User: The target is an RNA-binding S4 domain-containing protein from Acetobacteraceae.

Target sequence: MSRRGARDVVGPREEAPQAQRLDLWLWHARFARSRNDCAEFIAAGQVRINRQRTVKAHAQVHLDDVLTLPSPDRRSVMVIRVAGFARRREGASAARMLYDVIPEIDEKHHT

Starting nanobody, numbered sequentially along its chain: DVQLVESGGGLVQAGGSLRLSCAASGFTYSRFLDYWGRQAPGKGREWVSGIDSRDGSTAYASSVKGRFTISRDNAKNTLYLQMNNLKPEDTALYYCARVDLYGDDDLYSISDHWGQGTQVTVSS

Co-folded model of the target and the binder:
Amino acid sequence: MSRRGARDVVGPREEAPQAQRLDLWLWHARFARSRNDCAEFIAAGQVRINRQRTVKAHAQVHLDDVLTLPSPDRRSVMVIRVAGFARRREGASAARMLYDVIPEIDEKHHT
Amino acid sequence: DVQLVESGGGLVQAGGSLRLSCAASGFTYSRFLDYWGRQAPGKGREWVSGIDSRDGSTAYASSVKGRFTISRDNAKNTLYLQMNNLKPEDTALYYCARVDLYGDDDLYSISDHWGQGTQVTVSS
Repeated sequence: MSRRGARDVVGPREEAPQAQRLDLWLWHARFARSRNDCAEFIAAGQVRINRQRTVKAHAQVHLDDVLTLPSPDRRSVMVIRVAGFARRREGASAARMLYDVIPEIDEKHHT
Repeated sequence: DVQLVESGGGLVQAGGSLRLSCAASGFTYSRFLDYWGRQAPGKGREWVSGIDSRDGSTAYASSVKGRFTISRDNAKNTLYLQMNNLKPEDTALYYCARVDLYGDDDLYSISDHWGQGTQVTVSS
């Protein structure tokens, strides 16, 4: 039995086009403690992919997709860009590299 | 009150090396993730490397793995990036960021703290 992992491979961003289920990606990126929590998030209509609300946990996520989701404390929204995919749920440092937080530096908001 | 200040950037020839530093001050939380990111014109922002303050575990973008090494000096509260075998494609504004970890789980705050950045220019 040979191991393919002995050779460095390009990262997820440089591999062939990838898609991953929204619930799995959110779990790998550590936006919740379990896939069930991710599915509840999605079913409640609290996630947007490229500005389109989705309630389907199996919706596909692609590189450079922009996700909008509630902050952990539910008091604001986070906007993130998908930067990669993982094959499993890894440590926090690796998980944080799966996305980039888009700053709201140029917002024009009327209240 | 919190501040991240990058230093160590400059002009270097291809194949050369640089060591970036990021000094953190004003932070009171002992559990955090530290990161290096970069932004070059025409390429958008890109993650470079991260390190977990709790166990020292690291992660790297595939484009820099084997050439760059992230590390911390906890006593100095300083993050480092050793960049070897630099290429023109590494030319960018390099910035550090910190995500404080709080609460009963590994959920992050909704925003990172980050610095102004330090320019790295690699000539061919």

All structures and effects on binding here are computed predictions, not measurements.

Does S57H in the binder compromise recognition of the target?

Expert: Yes, predicted recognition is severely compromised. S57, in CDR2, only grazes target S93, and with histidine there the binder has no reliable placement. The ring may be too bulky for this spot.

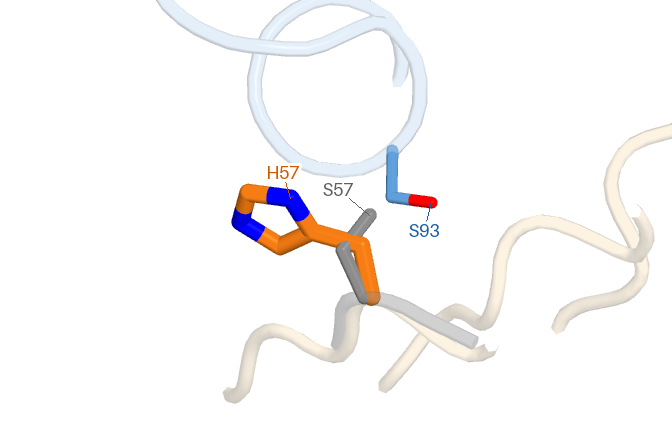
S57H near target S93, laid onto the parent's pose, with the old side chain gray, the new one orange and target residues blue. Here and below, any dashes link polar atoms that lie close in one sampled model; a bond that most other predictions lack is treated as absent in the text.

User: Can I order G50H without worrying about losing binding?

Expert: No, binding is expected to drop sharply. G50, in CDR2, lies lightly against target S93 and M97, whereas the variant finds no convincing fit. Glycine probably leaves room for the target helix that histidine would occupy.

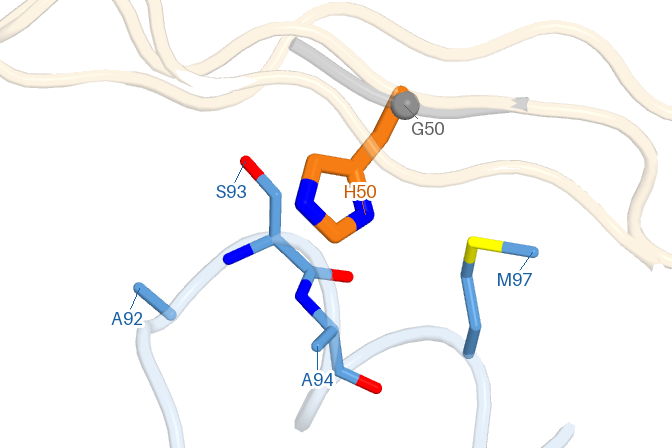
G50H laid onto the parent's pose, with target A92, S93, A94 and M97.

User: Does the D112E variant enhance binding to the target?

Expert: Yes, it enhances predicted binding, and E112 joins the parent sequence. This CDR3 position forms a salt bridge with target R96 both before and after. Glutamate's extra methylene may let the same charge reach the arginine more comfortably.

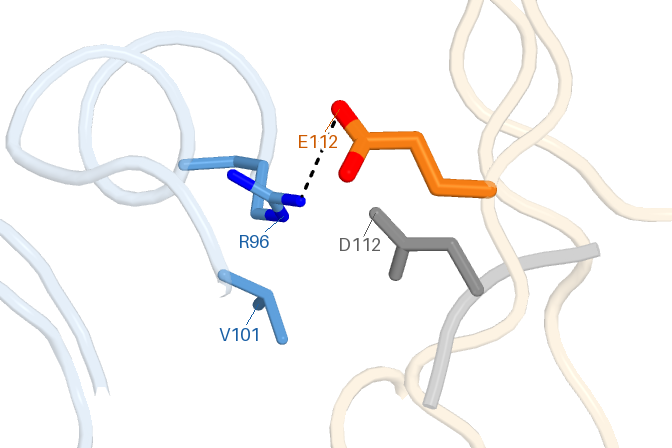
D112E with target R96 and V101.

User: I110P: good idea or bad idea for binding?

Expert: Bad idea; predicted binding drops. I110, in CDR3, rests against target M78 and V101, while proline makes no lasting contact. The binder shifts, its W47 gaining target R96 and its Y35 losing packing against target S93. Giving up isoleucine's hydrophobic contacts plausibly contributes.

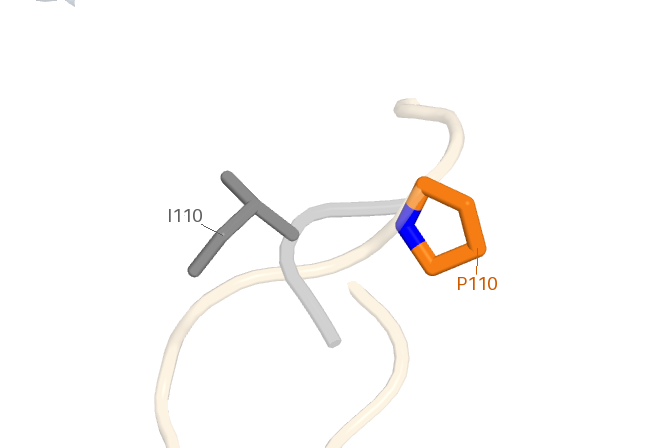
I110P, with the old binder laid onto the new pose and no target residue near enough to draw.

User: Does D52E make the binder–target association less stable?

Expert: Yes, the modelled association is far less stable. D52, in CDR2, makes a backbone hydrogen bond to target S93, and the glutamate variant cannot be placed with confidence. The charge is unchanged, so the added length is the likely problem.

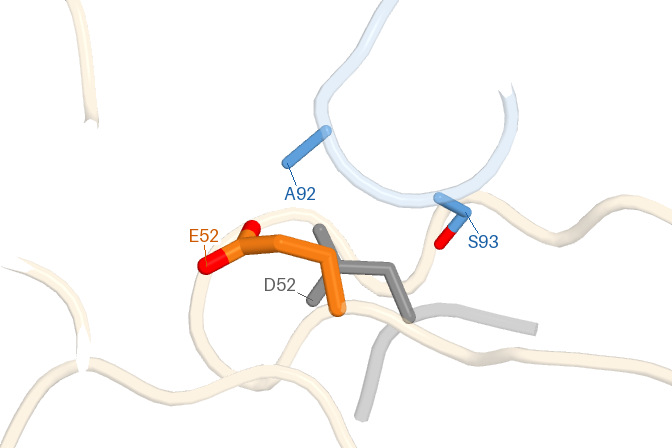
D52E with target A92 and S93.

User: Is V99Q bad news for binding?

Expert: Yes, it's bad news: predicted binding weakens. V99, in CDR3, just brushes target R96, and glutamine forms a hydrogen bond to it. However, the binder moves, and its Y35 loses both its packing and its hydrogen bond with target S93. The new bond apparently fails to repay those losses.

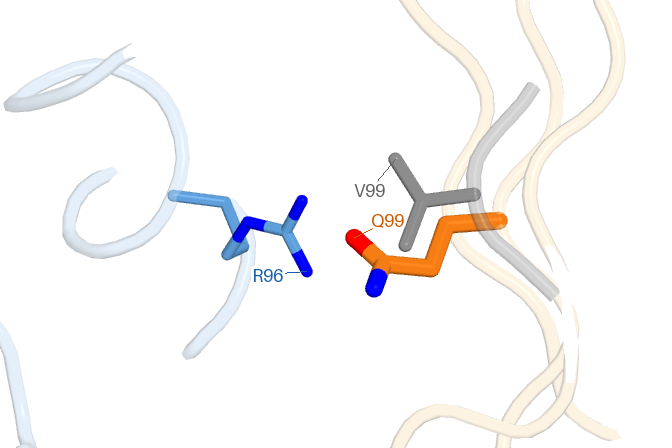
V99Q with target R96.

User: Does A59L compromise recognition of the target?

Expert: Yes, computed recognition suffers greatly. A59, in CDR2, nestles against target S93 and A94; leucine meets target A6, S93 and M97 in a shifted pose. Despite new contacts elsewhere, binder L33 loses target A92 and binder Y35 loses target S93. The larger side chain seems to push the binder out of its seat on the helix.

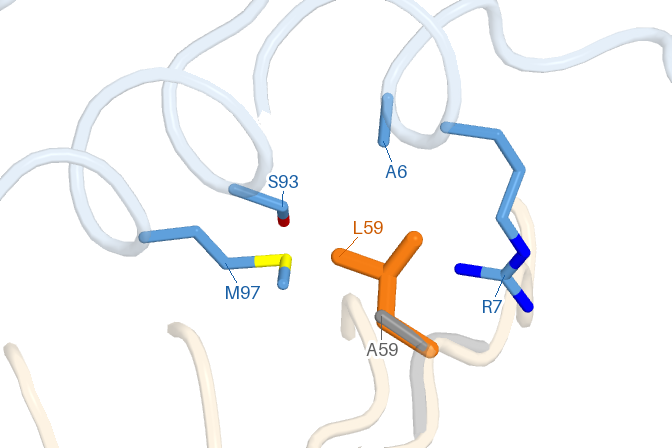
A59L with target A6, R7, S93 and M97, the old binder laid onto the new pose.

User: Can I order the binder with D100E without risking binding?

Expert: No, binding is predicted to drop. Neither residue at this CDR3 position keeps contact with the target, and binder R45 even gains a backbone hydrogen bond to target R81. The contacts don't explain the decline.

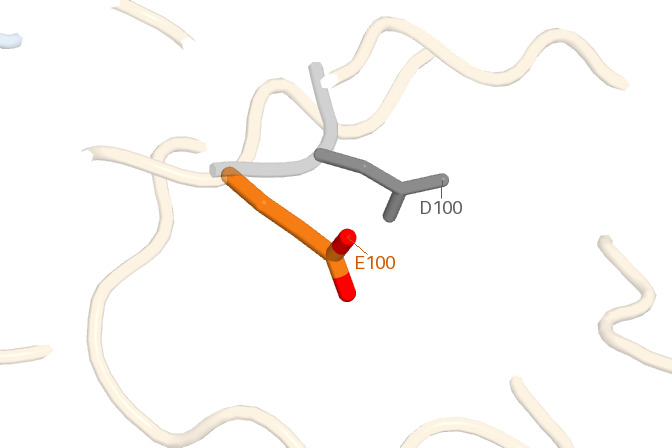
Binder substitution D100E, with no target residue near enough to draw.

User: Does the D106Y variant enhance binding?

Expert: No, it reduces predicted binding. D106, in CDR3, skims target R30 and A92, while tyrosine lies against target R30, F31, A32 and R33 as the pose changes. A negative charge may suit this arginine-bearing loop better than extra packing does.

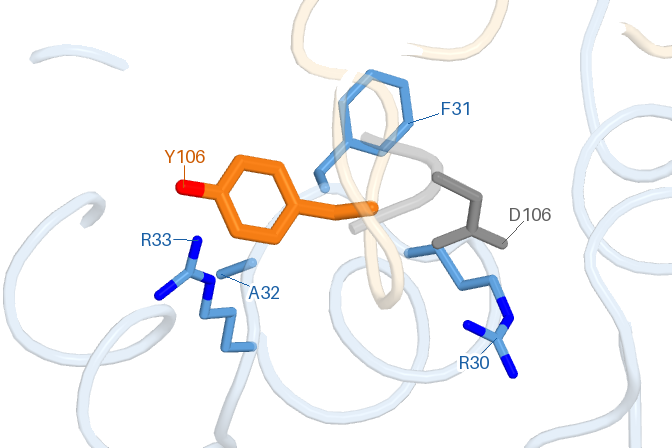
D106Y with target R30, F31, A32 and R33, the old binder laid onto the new pose.

User: V99K: good idea or bad idea?

Expert: Bad idea; computed binding falls steeply. Valine's light contact with target R96 gives way to a complex with no dependable arrangement. Both glutamine and lysine are longer and more polar than valine, which may fit poorly here, and lysine could also repel the arginine.

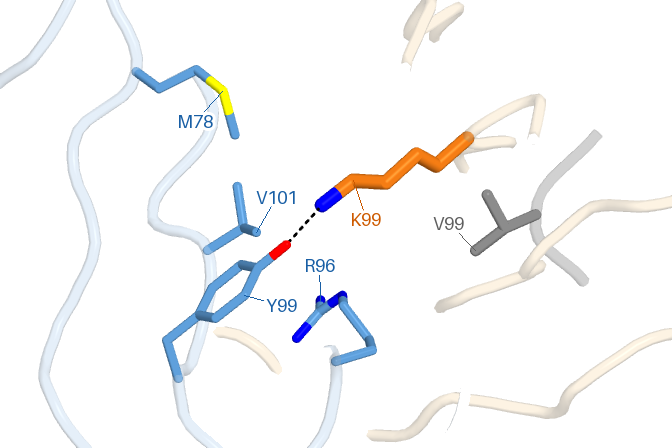
V99K with target M78, R96, Y99 and V101.

User: Does Y35E make the association less stable?

Expert: Yes, it is predicted to be much less stable. Y35, in CDR1, hydrogen-bonds to the backbone of target S93 and presses against target S93, R96 and M97. With glutamate, no clear binding mode emerges. Burying a charge beside the methionine is probably costly.

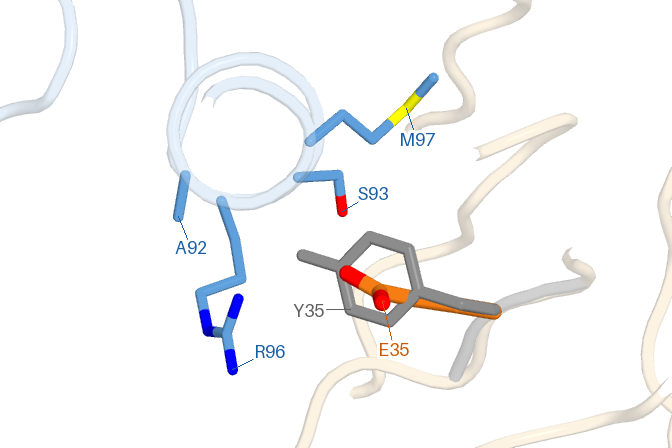
Y35E laid onto the parent's pose, with target A92, S93, R96 and M97.

User: I would like to ask whether L33F is bad news for binding.

Expert: Yes, the prediction is very bad news. L33, in CDR1, sits against target A92, and the phenylalanine variant has no trustworthy pose. Both side chains are hydrophobic, which suggests that size and shape matter here.

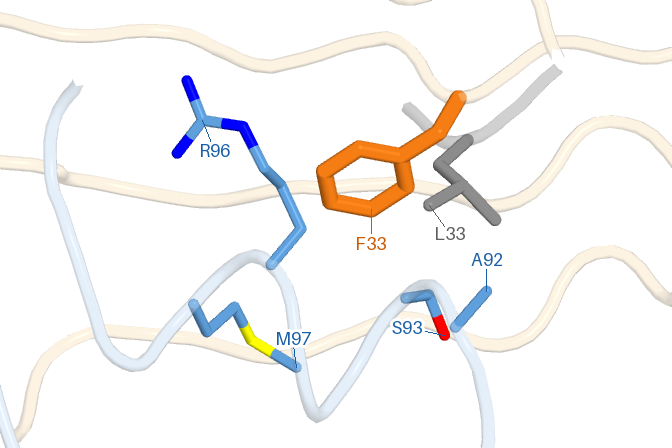
L33F with target A92, S93, R96 and M97.

User: Does E112K compromise recognition?

Expert: Yes, modelled recognition is badly compromised. Lysine cannot replace glutamate in the salt bridge to target R96, and the binder's placement becomes uncertain. Repulsion between the two positive charges is a likely cause.

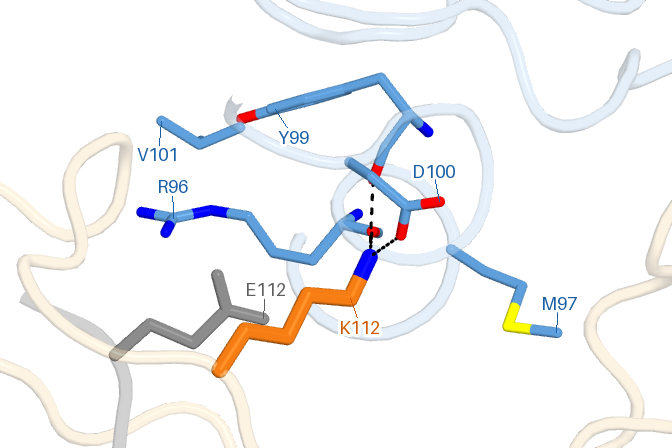
E112K with target R96, M97, Y99, D100 and V101.

User: Can I order L33E and expect to keep binding?

Expert: No, a large loss is predicted. Leucine's packing against target A92 is replaced by no well-defined fit. Taken with L33F, this suggests that the site needs both the nonpolar character and the shape of leucine.

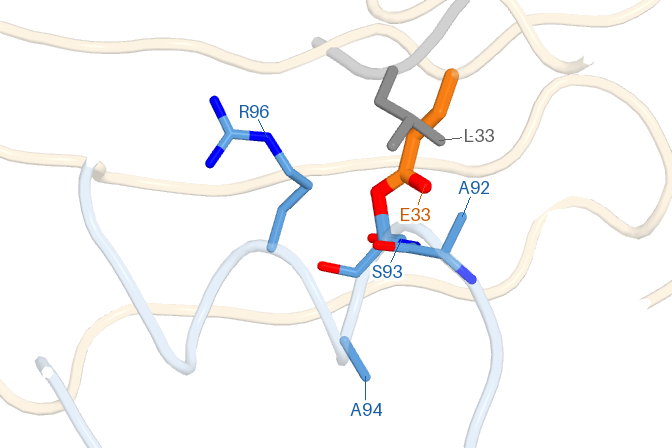
L33E with target A92, S93, A94 and R96.

User: Does the variant with both L107T and E112Q enhance binding?

Expert: No, it greatly reduces predicted binding. In the parent sequence's CDR3, L107 leans on target R30 and E112 pairs with target R96; the variant has no credible docking. Losing hydrophobic bulk or losing the charge could be responsible, and this trial cannot separate them.

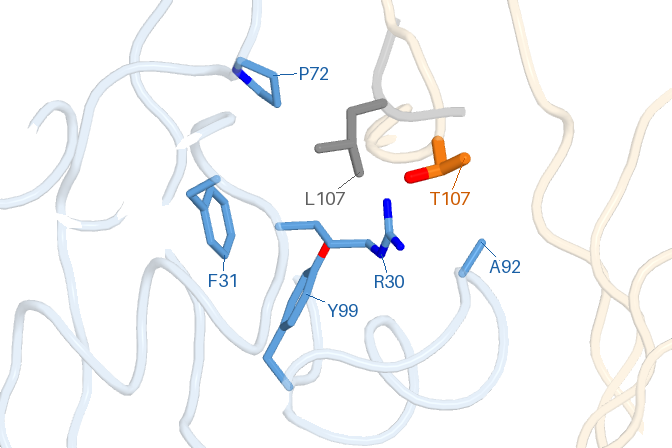
L107T laid onto the parent's pose, with target R30, F31, P72, A92 and Y99.

User: Y35L plus Y108P: good idea or bad idea?

Expert: Good idea; predicted affinity rises, and both enter the parent sequence. L35 gives up tyrosine's hydrogen bond and only grazes target S93, R96 and M97. In CDR3, position 108 trades faint contact with target D73 for faint contact with target P72 and Y99. Binder L33 gains packing against target S93. Leucine may let the helix settle, or proline may stiffen the loop, but neither substitution can be credited alone.

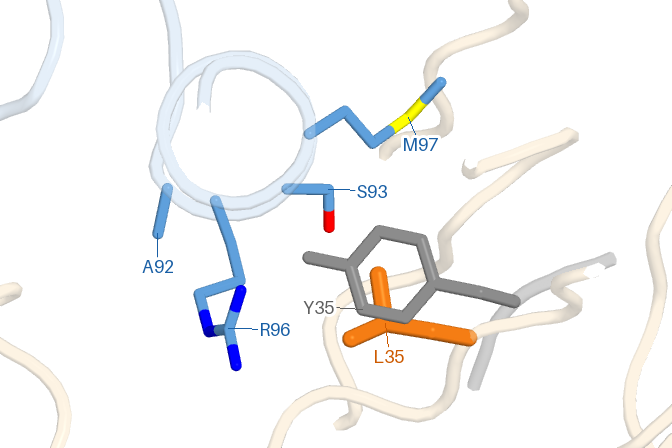
Y35L with target A92, S93, R96 and M97.

User: Does S109R make the association less stable?

Expert: No, the modelled association becomes more stable, so the parent sequence takes R109. Serine at this CDR3 position has no persistent target contact, while arginine just reaches target D73. The pose shifts: binder D104 and D106 replace binder D105 in salt bridges to target R33, D106 also packs against that arginine, and binder I110 leaves target M78. The benefit may come more from this rearrangement than from the new side chain's own contact.

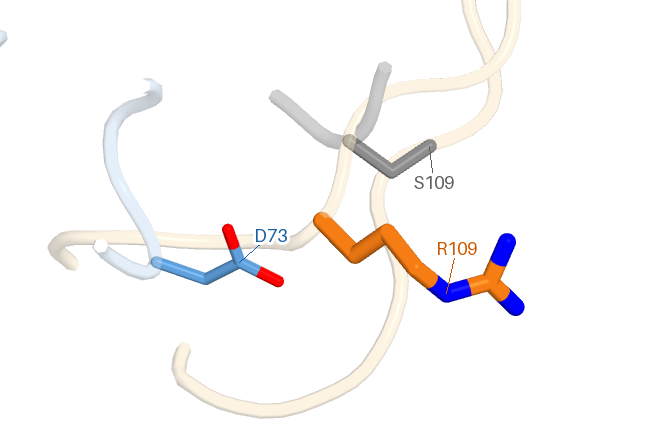
S109R with target D73.

User: Is D52S bad news for binding?

Expert: Yes, predicted binding is far weaker. Serine keeps the backbone hydrogen bond to target S93, but the binder moves. Target R33 swaps binder D104 and D106 for D105, binder P108 settles against target P72, and binder R109 approaches the like charge of target R75. Alongside D52E, this suggests that aspartate's length and charge both matter.

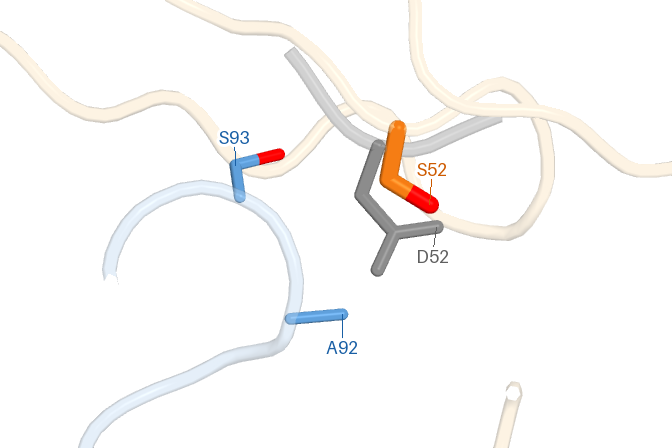
D52S with target A92 and S93.

User: Do G50P and P108L together compromise recognition?

Expert: Yes, predicted recognition is heavily compromised. Light contacts become firmer packing, P50 against target S93 and M97, and L108 against target P72 and M78. Yet the binder shifts, and despite other gains its R45 loses the salt bridge to target D100 and its A59 loses target S93 and A94. Crowding at position 50 would agree with G50H, though either substitution could be responsible.

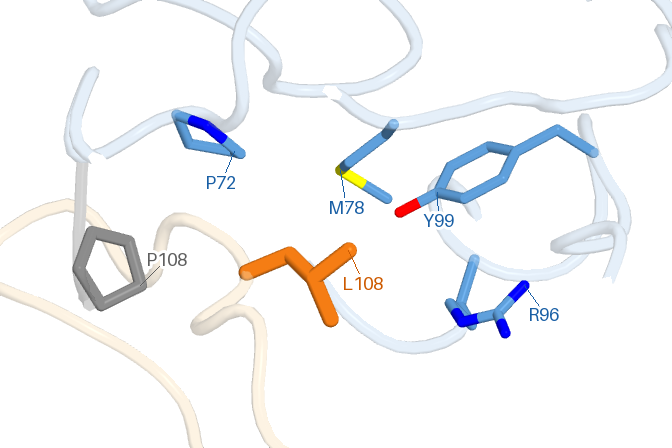
P108L with target P72, M78, R96 and Y99, the old binder laid onto the new pose.

User: Which design is best overall?

Expert: The one carrying Y35L, Y108P, S109R and D112E. It is predicted to bind far better than the starting nanobody, with a confidently modelled interface.

Final sequence: DVQLVESGGGLVQAGGSLRLSCAASGFTYSRFLDLWGRQAPGKGREWVSGIDSRDGSTAYASSVKGRFTISRDNAKNTLYLQMNNLKPEDTALYYCARVDLYGDDDLPRISEHWGQGTQVTVSS

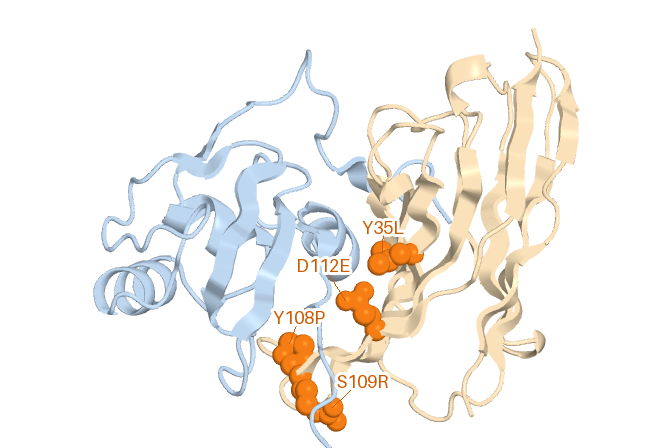
The whole final complex, with the target pale blue, the binder pale orange and side chains that differ from the start as orange spheres.

User: What does this target want from a binder?

Expert: The predictions favor a close fit against the target helix from A92 to M97. On the binder, that means leucine at 33, small residues at 50, 57 and 59, aspartate at 52 and valine at 99. Leucine at 35 is favored in combination with proline at 108.

They also favor acidic CDR3 side chains facing the target's arginines: E112 for target R96, and D104 and D106 for target R33, an arrangement that appears with binder R109. Hydrophobic binder L107 and I110 cover target P72. In the binder's framework, R45 pairs with target D100, while W47 rests on target M97 and hydrogen-bonds to the backbone of target Y99, although no trial varies either.

The predictions argue against extra bulk facing the helix, negative charge at binder 33 or 35, lysine near target R96 and proline at binder 110. New local contacts often come with weaker predicted binding when they displace contacts the binder already has.